Side-chain preferences of a minibinder on a cyclic nucleotide-binding domain

The surface that the binder covers is mostly helical, with a band of nonpolar side chains bordered by charged residues and by a short stretch of strand and loop. It belongs to a cyclic nucleotide-binding domain-containing protein from Bacteroidota, and the binder is a 64-residue miniprotein. All structures and binding effects described here come from computation rather than measurement.

Target sequence: MIEPLLNHVSRFCTLAPEKLSLLASYFESRTYKKKTVLLREGERCDEKFFIVRGCIHLYYLRKDGSEQTIDFAIENWWTSDFMAFQHTSPAQFSIRAIEPTEVLCITAEHQQQLLDAVPELNLYFHLMFQKSYAAAQMRLRMLYELSKEELYLDFRDHYPAFLQRVPQYLLASFLGFTPEYLSEIRKRFIS

Starting binder sequence: MKRYDFTPFGASTKKQMISMLKWFYGYNDEEIKRLEKMSYDELLDFFNKKIFELVFVNNFDYEV

Folding the sequences together gives this model.
């Protein structure tokens, strides 16, 4: 269960085996059924999640009650509302499992204890946030520069399995389409 | 298929693509050697898939 996290950490940070073995005691393994909420907008959040298996989406509710998906995450990714994780403020986002999802959870308090015991992990977490921010910057650029049709074609061409993995209405929300428009686009570009 | 007018992160050479992949995925020397053996077109296809997965799906699938 902890092995996916240990493997991920080991790619970016060299730890003595005894320090690697300590990580398990700071994390809790959890499983969520499809459609289960991991984090609810408005609630206090003091945890972040490493995805062992499955898929989640990060979203917020618009004033009209509709969901706006801003992010997806699958295996080997950290997710949370990171402002809420670091502070006592209510979460500004919700996280829901799109499929059966297994995560490793750590509280902010336990993370501090872990960093005190294994300070080498400061570099690991720094690198993870740096890479996540670089990816988010490029995603924003692509969302500004590409038409919605071009974005759909990029999904089809570069990650077609994702189109089958994620419900169409969530992909539409993420791309800024109505579900009806996405359905039309899919029909138009079937060859 | 229409392509956009930029390459993700500006990578255009094999060295640039491998350097970025190494930075994102933490590939070891053996994995880097496998990437180096790919033709330019093979590596470009691999790079586009991996970077797109990272950017839009937030996935670290290390398989080379």
């Amino acid at each position: 269960m902890i092995e996916p996290l240990l493997n991920h950490v080991s790619r970016f940070c060299t730890l003595a085996p005894e320090k690697l073995s300590l990580l398990a005691s700071y994390f809790e393994s959890r499983t969520y059924k499809k459609k289960t909420v991991l984090l609810r907008e408005g609630e206090r959040c003091d945890e972040k999640f490493f995805i062992v298996r499955g898929c989640i989406h990060l979203y917020y509710l618009r004033k009209d009650g509709s969901e706006q998906t801003i992010d997806f995450a699958i295996e080997n990714w950290w997710t949370s509302d990171f402002m809420a994780f670091q502070h006592t403020s209510p979460a500004q986002f919700s996280i829901r499992a799109i499929e059966p999802t297994e995560v490793l959870c750590i509280t902010a308090e336990h993370q501090q204890q872990l960093l005190d015991a294994v300070p080498e992990l400061n570099l690991y977490f720094h690198l993870m946030f740096q890479k996540s921010y670089a990816a988010a910057q490029m995603r924003l650029r692509m969302l500004y520069e590409l038409s919605k049709e071009e974005l759909y074609l990029d999904f089809r061409d570069h990650y077609p399995a994702f189109l089958q993995r994620v419900p169409q209405y969530l992909l539409a929300s993420f791309l800024g389409f109505t579900p009806e428009y996405l359905s039309e686009i899919r029909k138009r570009f079937i060859s | 298929m229409k392509r956009y007018d930029f390459t993700p992160f500006g990578a255009s050479t094999k060295k640039q693509m491998i350097s970025m992949l190494k930075w994102f995925y933490g590939y070891n020397d053996e994995e880097i050697k496998r990437l180096e053996k790919m033709s330019y077109d093979e590596l470009l296809d691999f790079f586009n898939k991996k970077i797109f997965e990272l950017v839009f799906v937030n996935n670290f699938d290390y398989e080379v």

The binder meets the target mainly through its N-terminal loop, first and third helices, and C-terminal loop. Each mutant is made from the current lead, initially the starting design, and is compared with it. Substitutions always belong to the binder.

For Asn58Phe with Tyr62Glu, the predicted outcome is a loss of affinity. In the lead's C-terminal loop, Asn58 hydrogen bonds to target Asp71 and the Phe72 backbone, while Tyr62 hydrogen bonds to target His8 and lies against Arg11. Phenylalanine has no polar side-chain group, and glutamate has no ring. Either could matter, but the mutant cannot be placed reliably on the target.

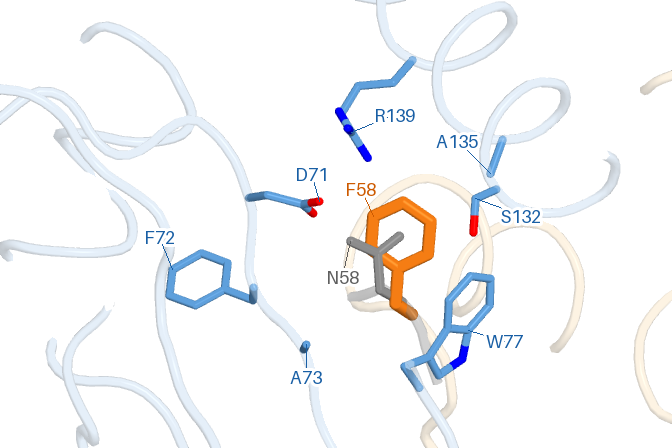
Asn58Phe near target Asp71, Phe72 and Trp77, with the old side chain in gray, the new one in orange and target residues in blue. Here and below, any dashes link polar atoms that lie close in one sampled model; the discussion ignores those that don't recur across predictions.

Introducing Tyr25Thr into the first helix leaves the predicted affinity about the same. The tyrosine only grazes target Arg11 and Phe12, and the threonine makes a backbone hydrogen bond to Arg11. Gains and losses elsewhere may offset each other, and the substitution is not kept.

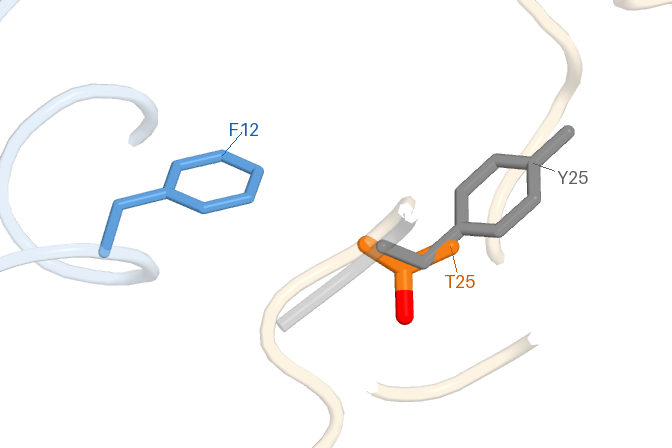
Tyr25Thr beside target Phe12.

In the presence of Asn58Lys, modelled binding appears unaffected. Lysine gives up the asparagine's side-chain hydrogen bonds but forms a salt bridge with target Asp71 and keeps the backbone pairing with Ile74. Repulsion from nearby target Arg139 may cancel any benefit, and Asn58 stays.

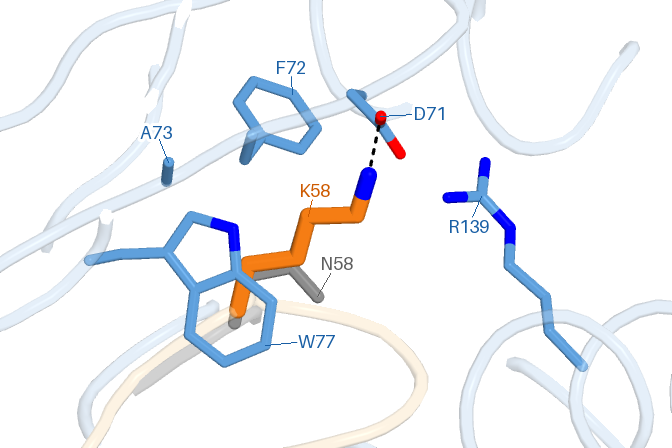
Asn58Lys with target Asp71, Trp77 and Arg139.

Glu31Asn with Leu54Pro gives a large predicted loss of affinity. Glu31, in the second helix, forms a salt bridge with target Arg11, and Leu54, in the third, rests on target Trp77 and Ala135. Asparagine removes the charge, and proline tends to disrupt a helix. No dependable bound structure emerges, and the two effects cannot be separated.

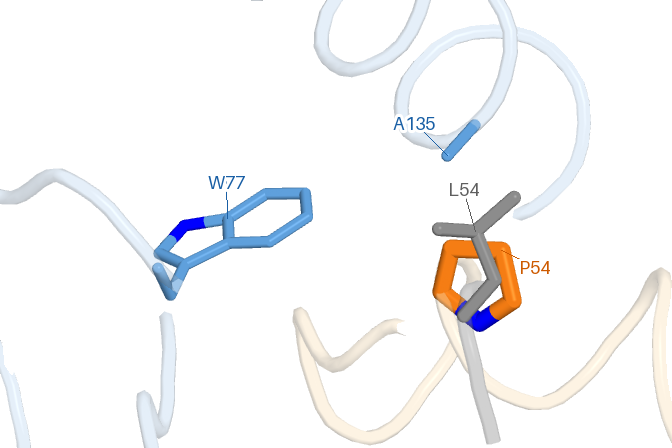
Leu54Pro beside target Trp77 and Ala135.

Introducing Lys49Arg into the third helix is expected to leave affinity essentially unchanged. Arginine lies against target His158, which lysine hardly reaches, but this peripheral contact seems to add little. The lead is retained.

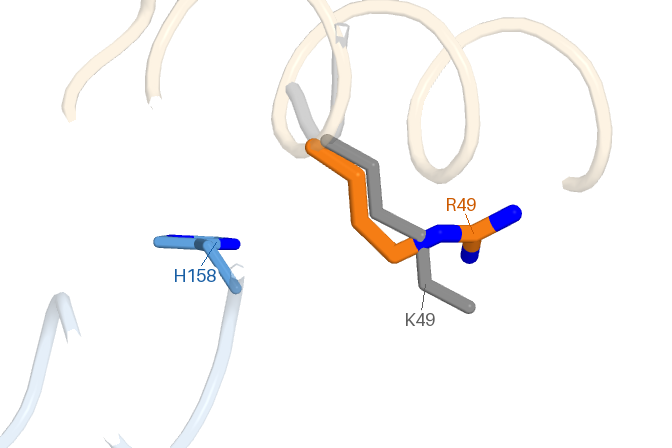
Lys49Arg next to target His158.

With Met1Phe and Glu31Met present, binding appears diminished in the model. The terminal methionine of the lead touches target Leu153, and a methionine at position 31 cannot pair with target Arg11 as glutamate does. The lost charge is a plausible cause, although the mutant's placement is uncertain and the phenylalanine may contribute.

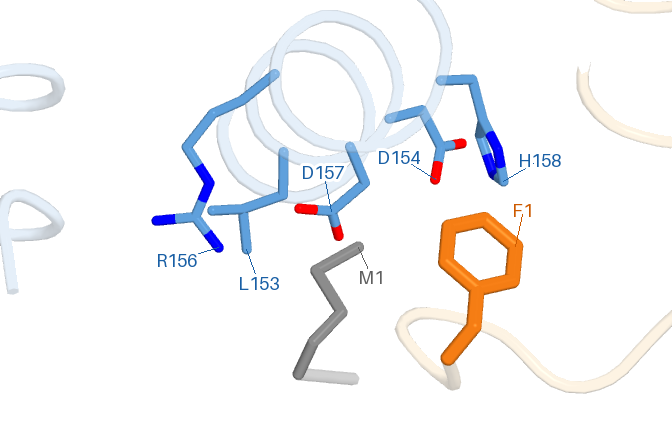
Met1Phe near target Leu153, with the mutant overlaid on the earlier design's pose.

For Phe56Arg, the prediction is a steep loss of affinity. From the third helix, Phe56 fills a pocket formed by target Arg139, Met142, Leu143, Leu151, Phe155 and Phe174. The mutant has no trustworthy bound arrangement, probably because it would bury a positive charge among nonpolar groups and beside another arginine.

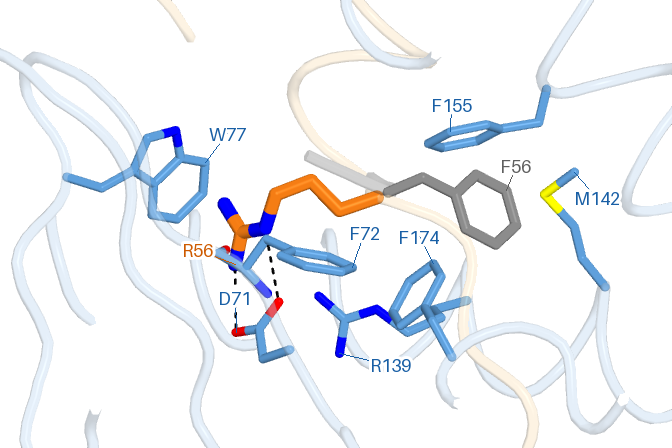
Phe56Arg with target Arg139, Met142, Phe155 and Phe174.

Introducing Phe52His, one helical turn away, decreases the predicted affinity. Phenylalanine contacts target Asp154, Phe155, His158 and Tyr159. Histidine gains a hydrogen bond to Asp154 but loses Phe155 and Tyr159, which suggests that nonpolar contact with these rings is worth more than the new polar bond.

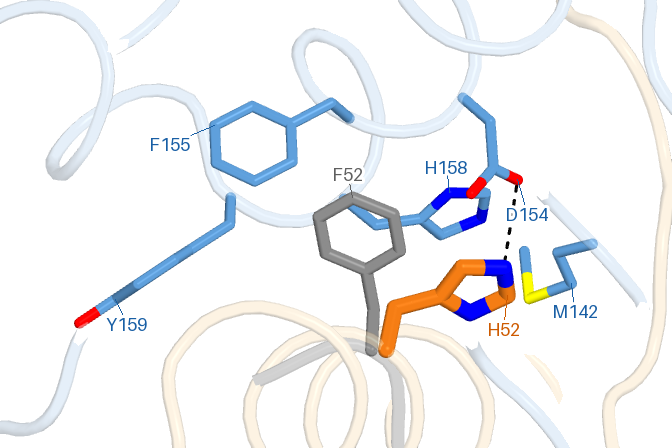
Phe52His with target Asp154, Phe155, His158 and Tyr159.

In the presence of Lys2His, computed binding appears much the same. In the N-terminal loop, lysine brushes target Glu150 and histidine brushes target His158. Neither makes a firm contact, and the lead stands.

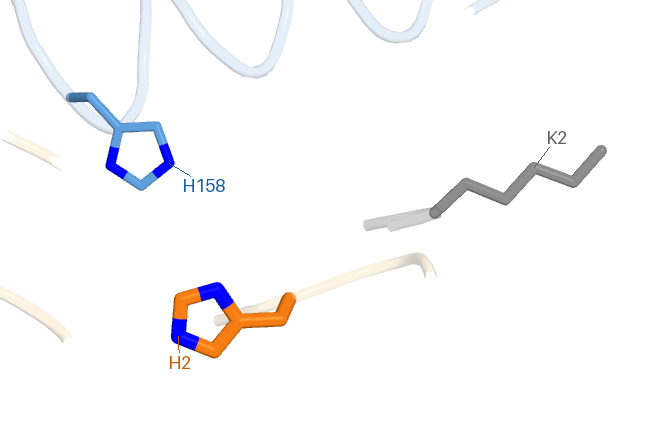
Lys2His near target His158, with the old binder overlaid on the new pose.

For Lys2Arg, the predicted outcome is no real change in affinity. Arginine keeps the charge but finds no lasting partner on the target. Position 2 thus seems to contribute little, and lysine remains.

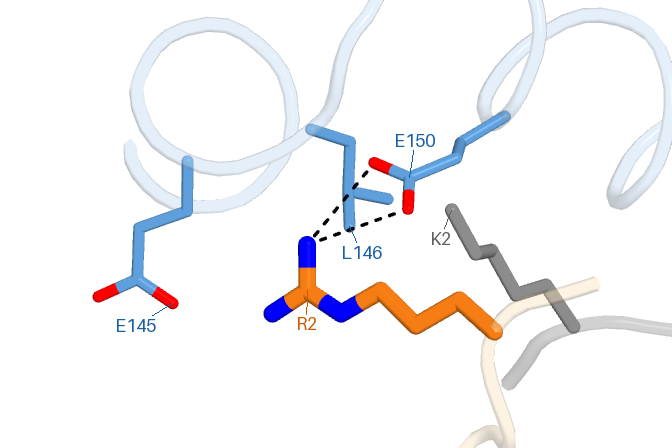
Lys2Arg near target Glu145, Leu146 and Glu150.

Introducing Phe6Gln into the same loop leaves the modelled affinity roughly where it was. Phe6 lies across target Met138, Arg141, Met142 and Glu145, whereas glutamine holds none of them, and binder Tyr4 also loses target Leu146. The contacts do not explain this tolerance. The substitution is not adopted.

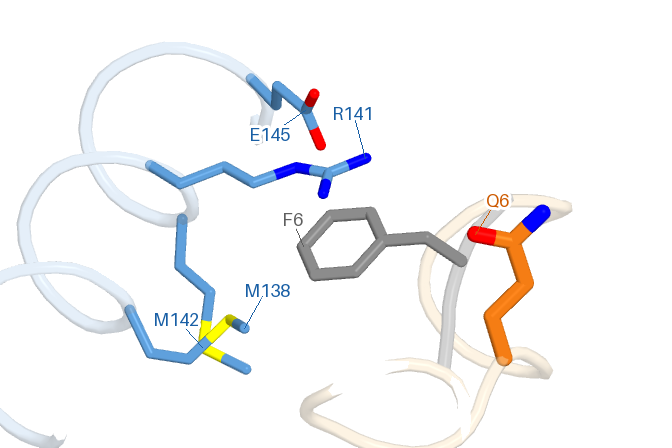
Phe6Gln with target Met138, Arg141, Met142 and Glu145.

In the presence of Asn59His, predicted binding appears enhanced. In the C-terminal loop, asparagine touches only target Ile74. Histidine keeps that contact, extends to Glu75 and hydrogen bonds to Tyr159, so its polar ring probably helps by linking the target's loop to a neighbouring part of the site. This mutant becomes the current lead.

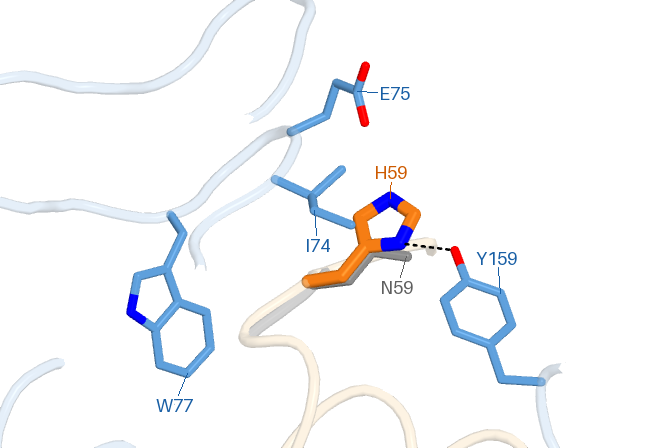
Asn59His with target Ile74, Glu75 and Tyr159.

For Asn58Tyr, the computed outcome is a loss of affinity. Tyrosine keeps the backbone pairing with target Ile74 and hydrogen bonds to Arg139, but gives up the bonds to Asp71 and Phe72. Since lysine is tolerated here, the site seems to want a partner for Asp71 more than it wants aromatic bulk.

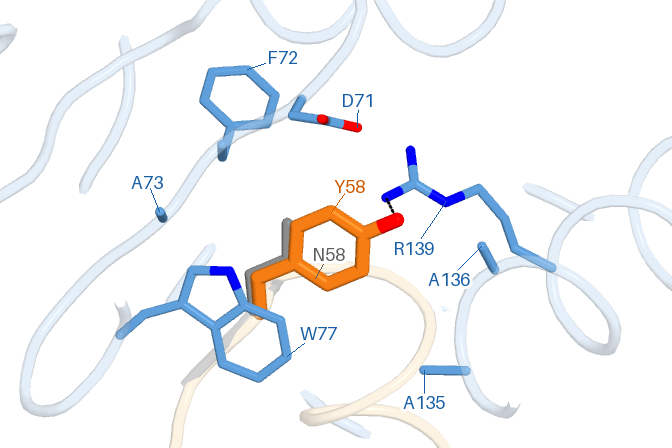
Asn58Tyr with target Asp71, Phe72, Trp77 and Arg139.

Introducing Glu31Lys sharply decreases the predicted affinity and leaves the binder without a reliable placement. The salt bridge to target Arg11 would give way to a meeting of like charges. This single substitution supports a role for the acid, in keeping with both double mutants that remove it.

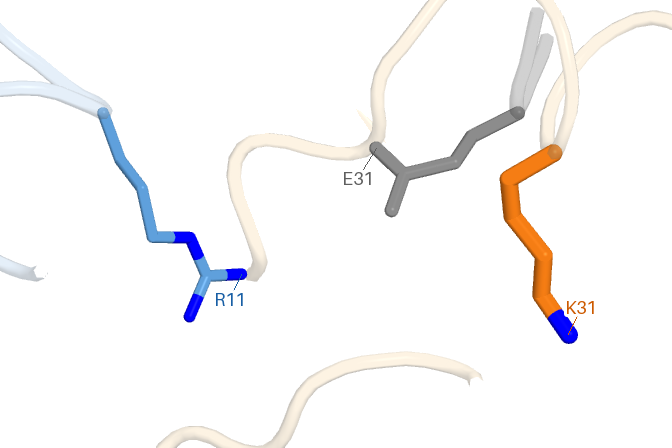
Glu31Lys near target Arg11.

With Lys49Glu and Val55Phe present, binding appears greatly diminished in the model. Position 49 scarcely reaches target His158 with either residue. Val55 sits against target Ala135, Met138 and Arg139, and phenylalanine loses the packing on Arg139 while keeping a backbone hydrogen bond to it. Binder Arg3 also loses a salt bridge to target Asp154. The ring may be too large for this spot, but the charge reversal could share the blame.

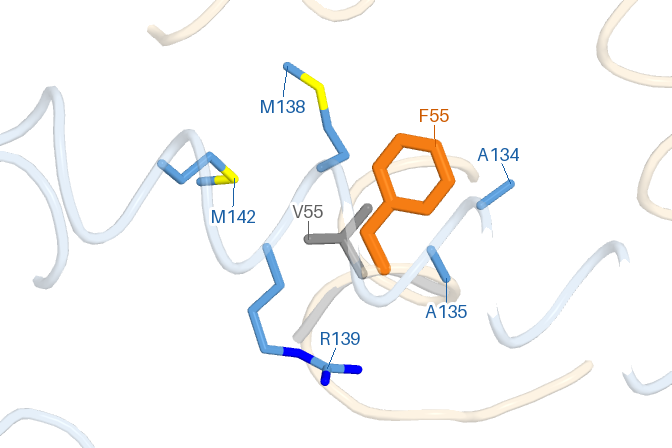
Val55Phe with target Ala135, Met138 and Arg139.

For Pro8Lys, the predicted outcome is a gain of affinity. In the N-terminal loop, proline just skims target Met138, whereas lysine forms a salt bridge with Glu145, despite approaching Arg141. Binder Tyr4 gains a hydrogen bond to the same glutamate, while Phe6 and Phe9 shed some contacts. The new charge pair and a resettled loop probably both help, and the mutant becomes the current lead.

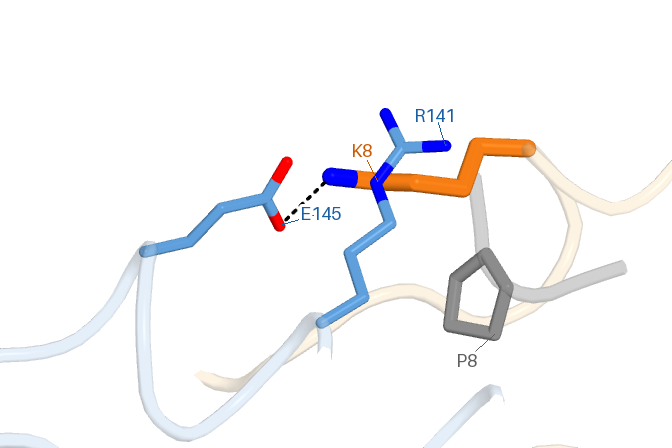
Pro8Lys with target Arg141 and Glu145, with the old binder overlaid on the new pose.

Introducing Tyr4Lys is predicted to lower affinity considerably. Tyr4 rests on target Met142 and Leu146 and hydrogen bonds to Glu145 and, through its backbone, to Asp154. Lysine makes no stable contact, and the salt bridge from binder Lys8 disappears too, suggesting that the tyrosine anchors the loop.

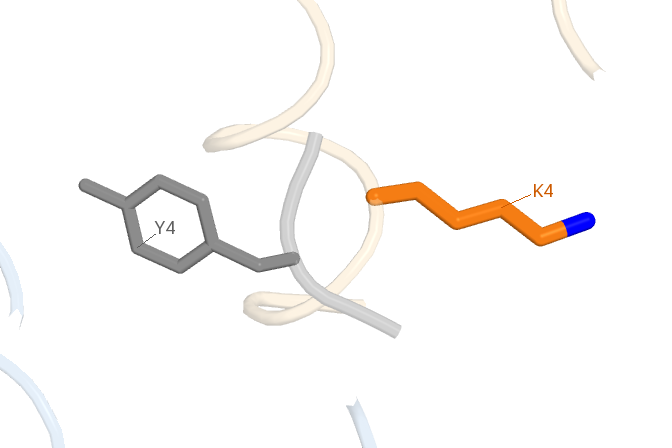
Tyr4Lys, with the old binder overlaid on the new pose and no target residue close enough to be drawn.

In the presence of Glu53Gln and Phe56Met, modelled binding appears enhanced. Glutamine touches target Tyr159 as glutamate did. Methionine keeps target Arg139, Met142, Phe155 and Phe174 but not Leu143 or Leu151, and binder Val57 gains target Phe72 and Phe155. A flexible nonpolar side chain may let the helix settle better, or removing the acid may help, and neither substitution is tested alone. Both are carried forward.

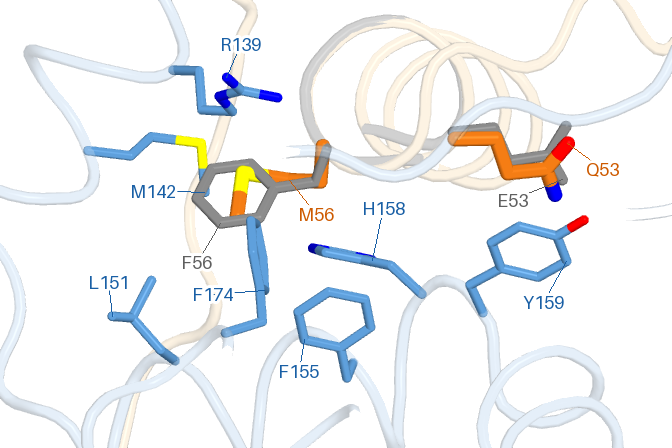
Phe56Met and Glu53Gln with target Arg139, Met142, Phe155, Tyr159 and Phe174.

This last mutant is the best design overall. It carries Pro8Lys, Glu53Gln, Phe56Met and Asn59His, has a confidently modelled interface, and is predicted to bind far better than the starting design.

Final binder sequence: MKRYDFTKFGASTKKQMISMLKWFYGYNDEEIKRLEKMSYDELLDFFNKKIFQLVMVNHFDYEV

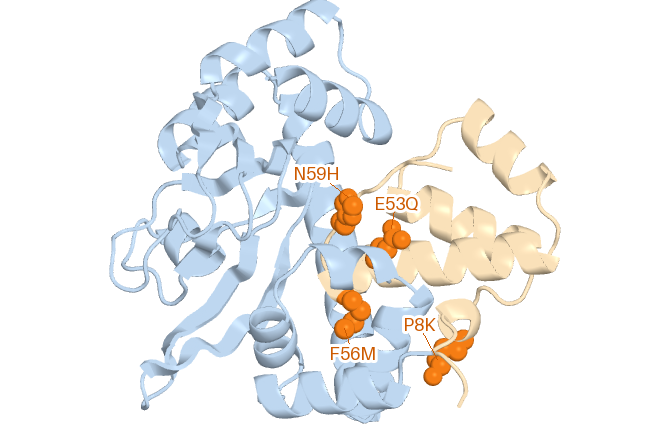
The final complex, with the target in pale blue, the binder in pale orange and side chains that differ from the start as orange spheres.

The predictions favor a nonpolar core on the binder's third helix, with phenylalanine at position 52 against target Phe155 and Tyr159, and methionine or phenylalanine at 56 in the pocket by Met142 and Phe174. Leu54 and Val55 are best kept, although the evidence comes only from double mutants. Around this core, the models favor Tyr4 as a loop anchor, Lys8 facing target Glu145, Glu31 facing target Arg11, asparagine or lysine at 58 beside target Asp71, and His59 reaching target Tyr159. Binder positions 2, 6, 25 and 49 tolerate the single substitutions tried. The predictions argue against a positive charge at 4, 31 or 56, a polar ring at 52 and a large aromatic residue at 58, and less certainly against proline at 54 or added bulk at 55.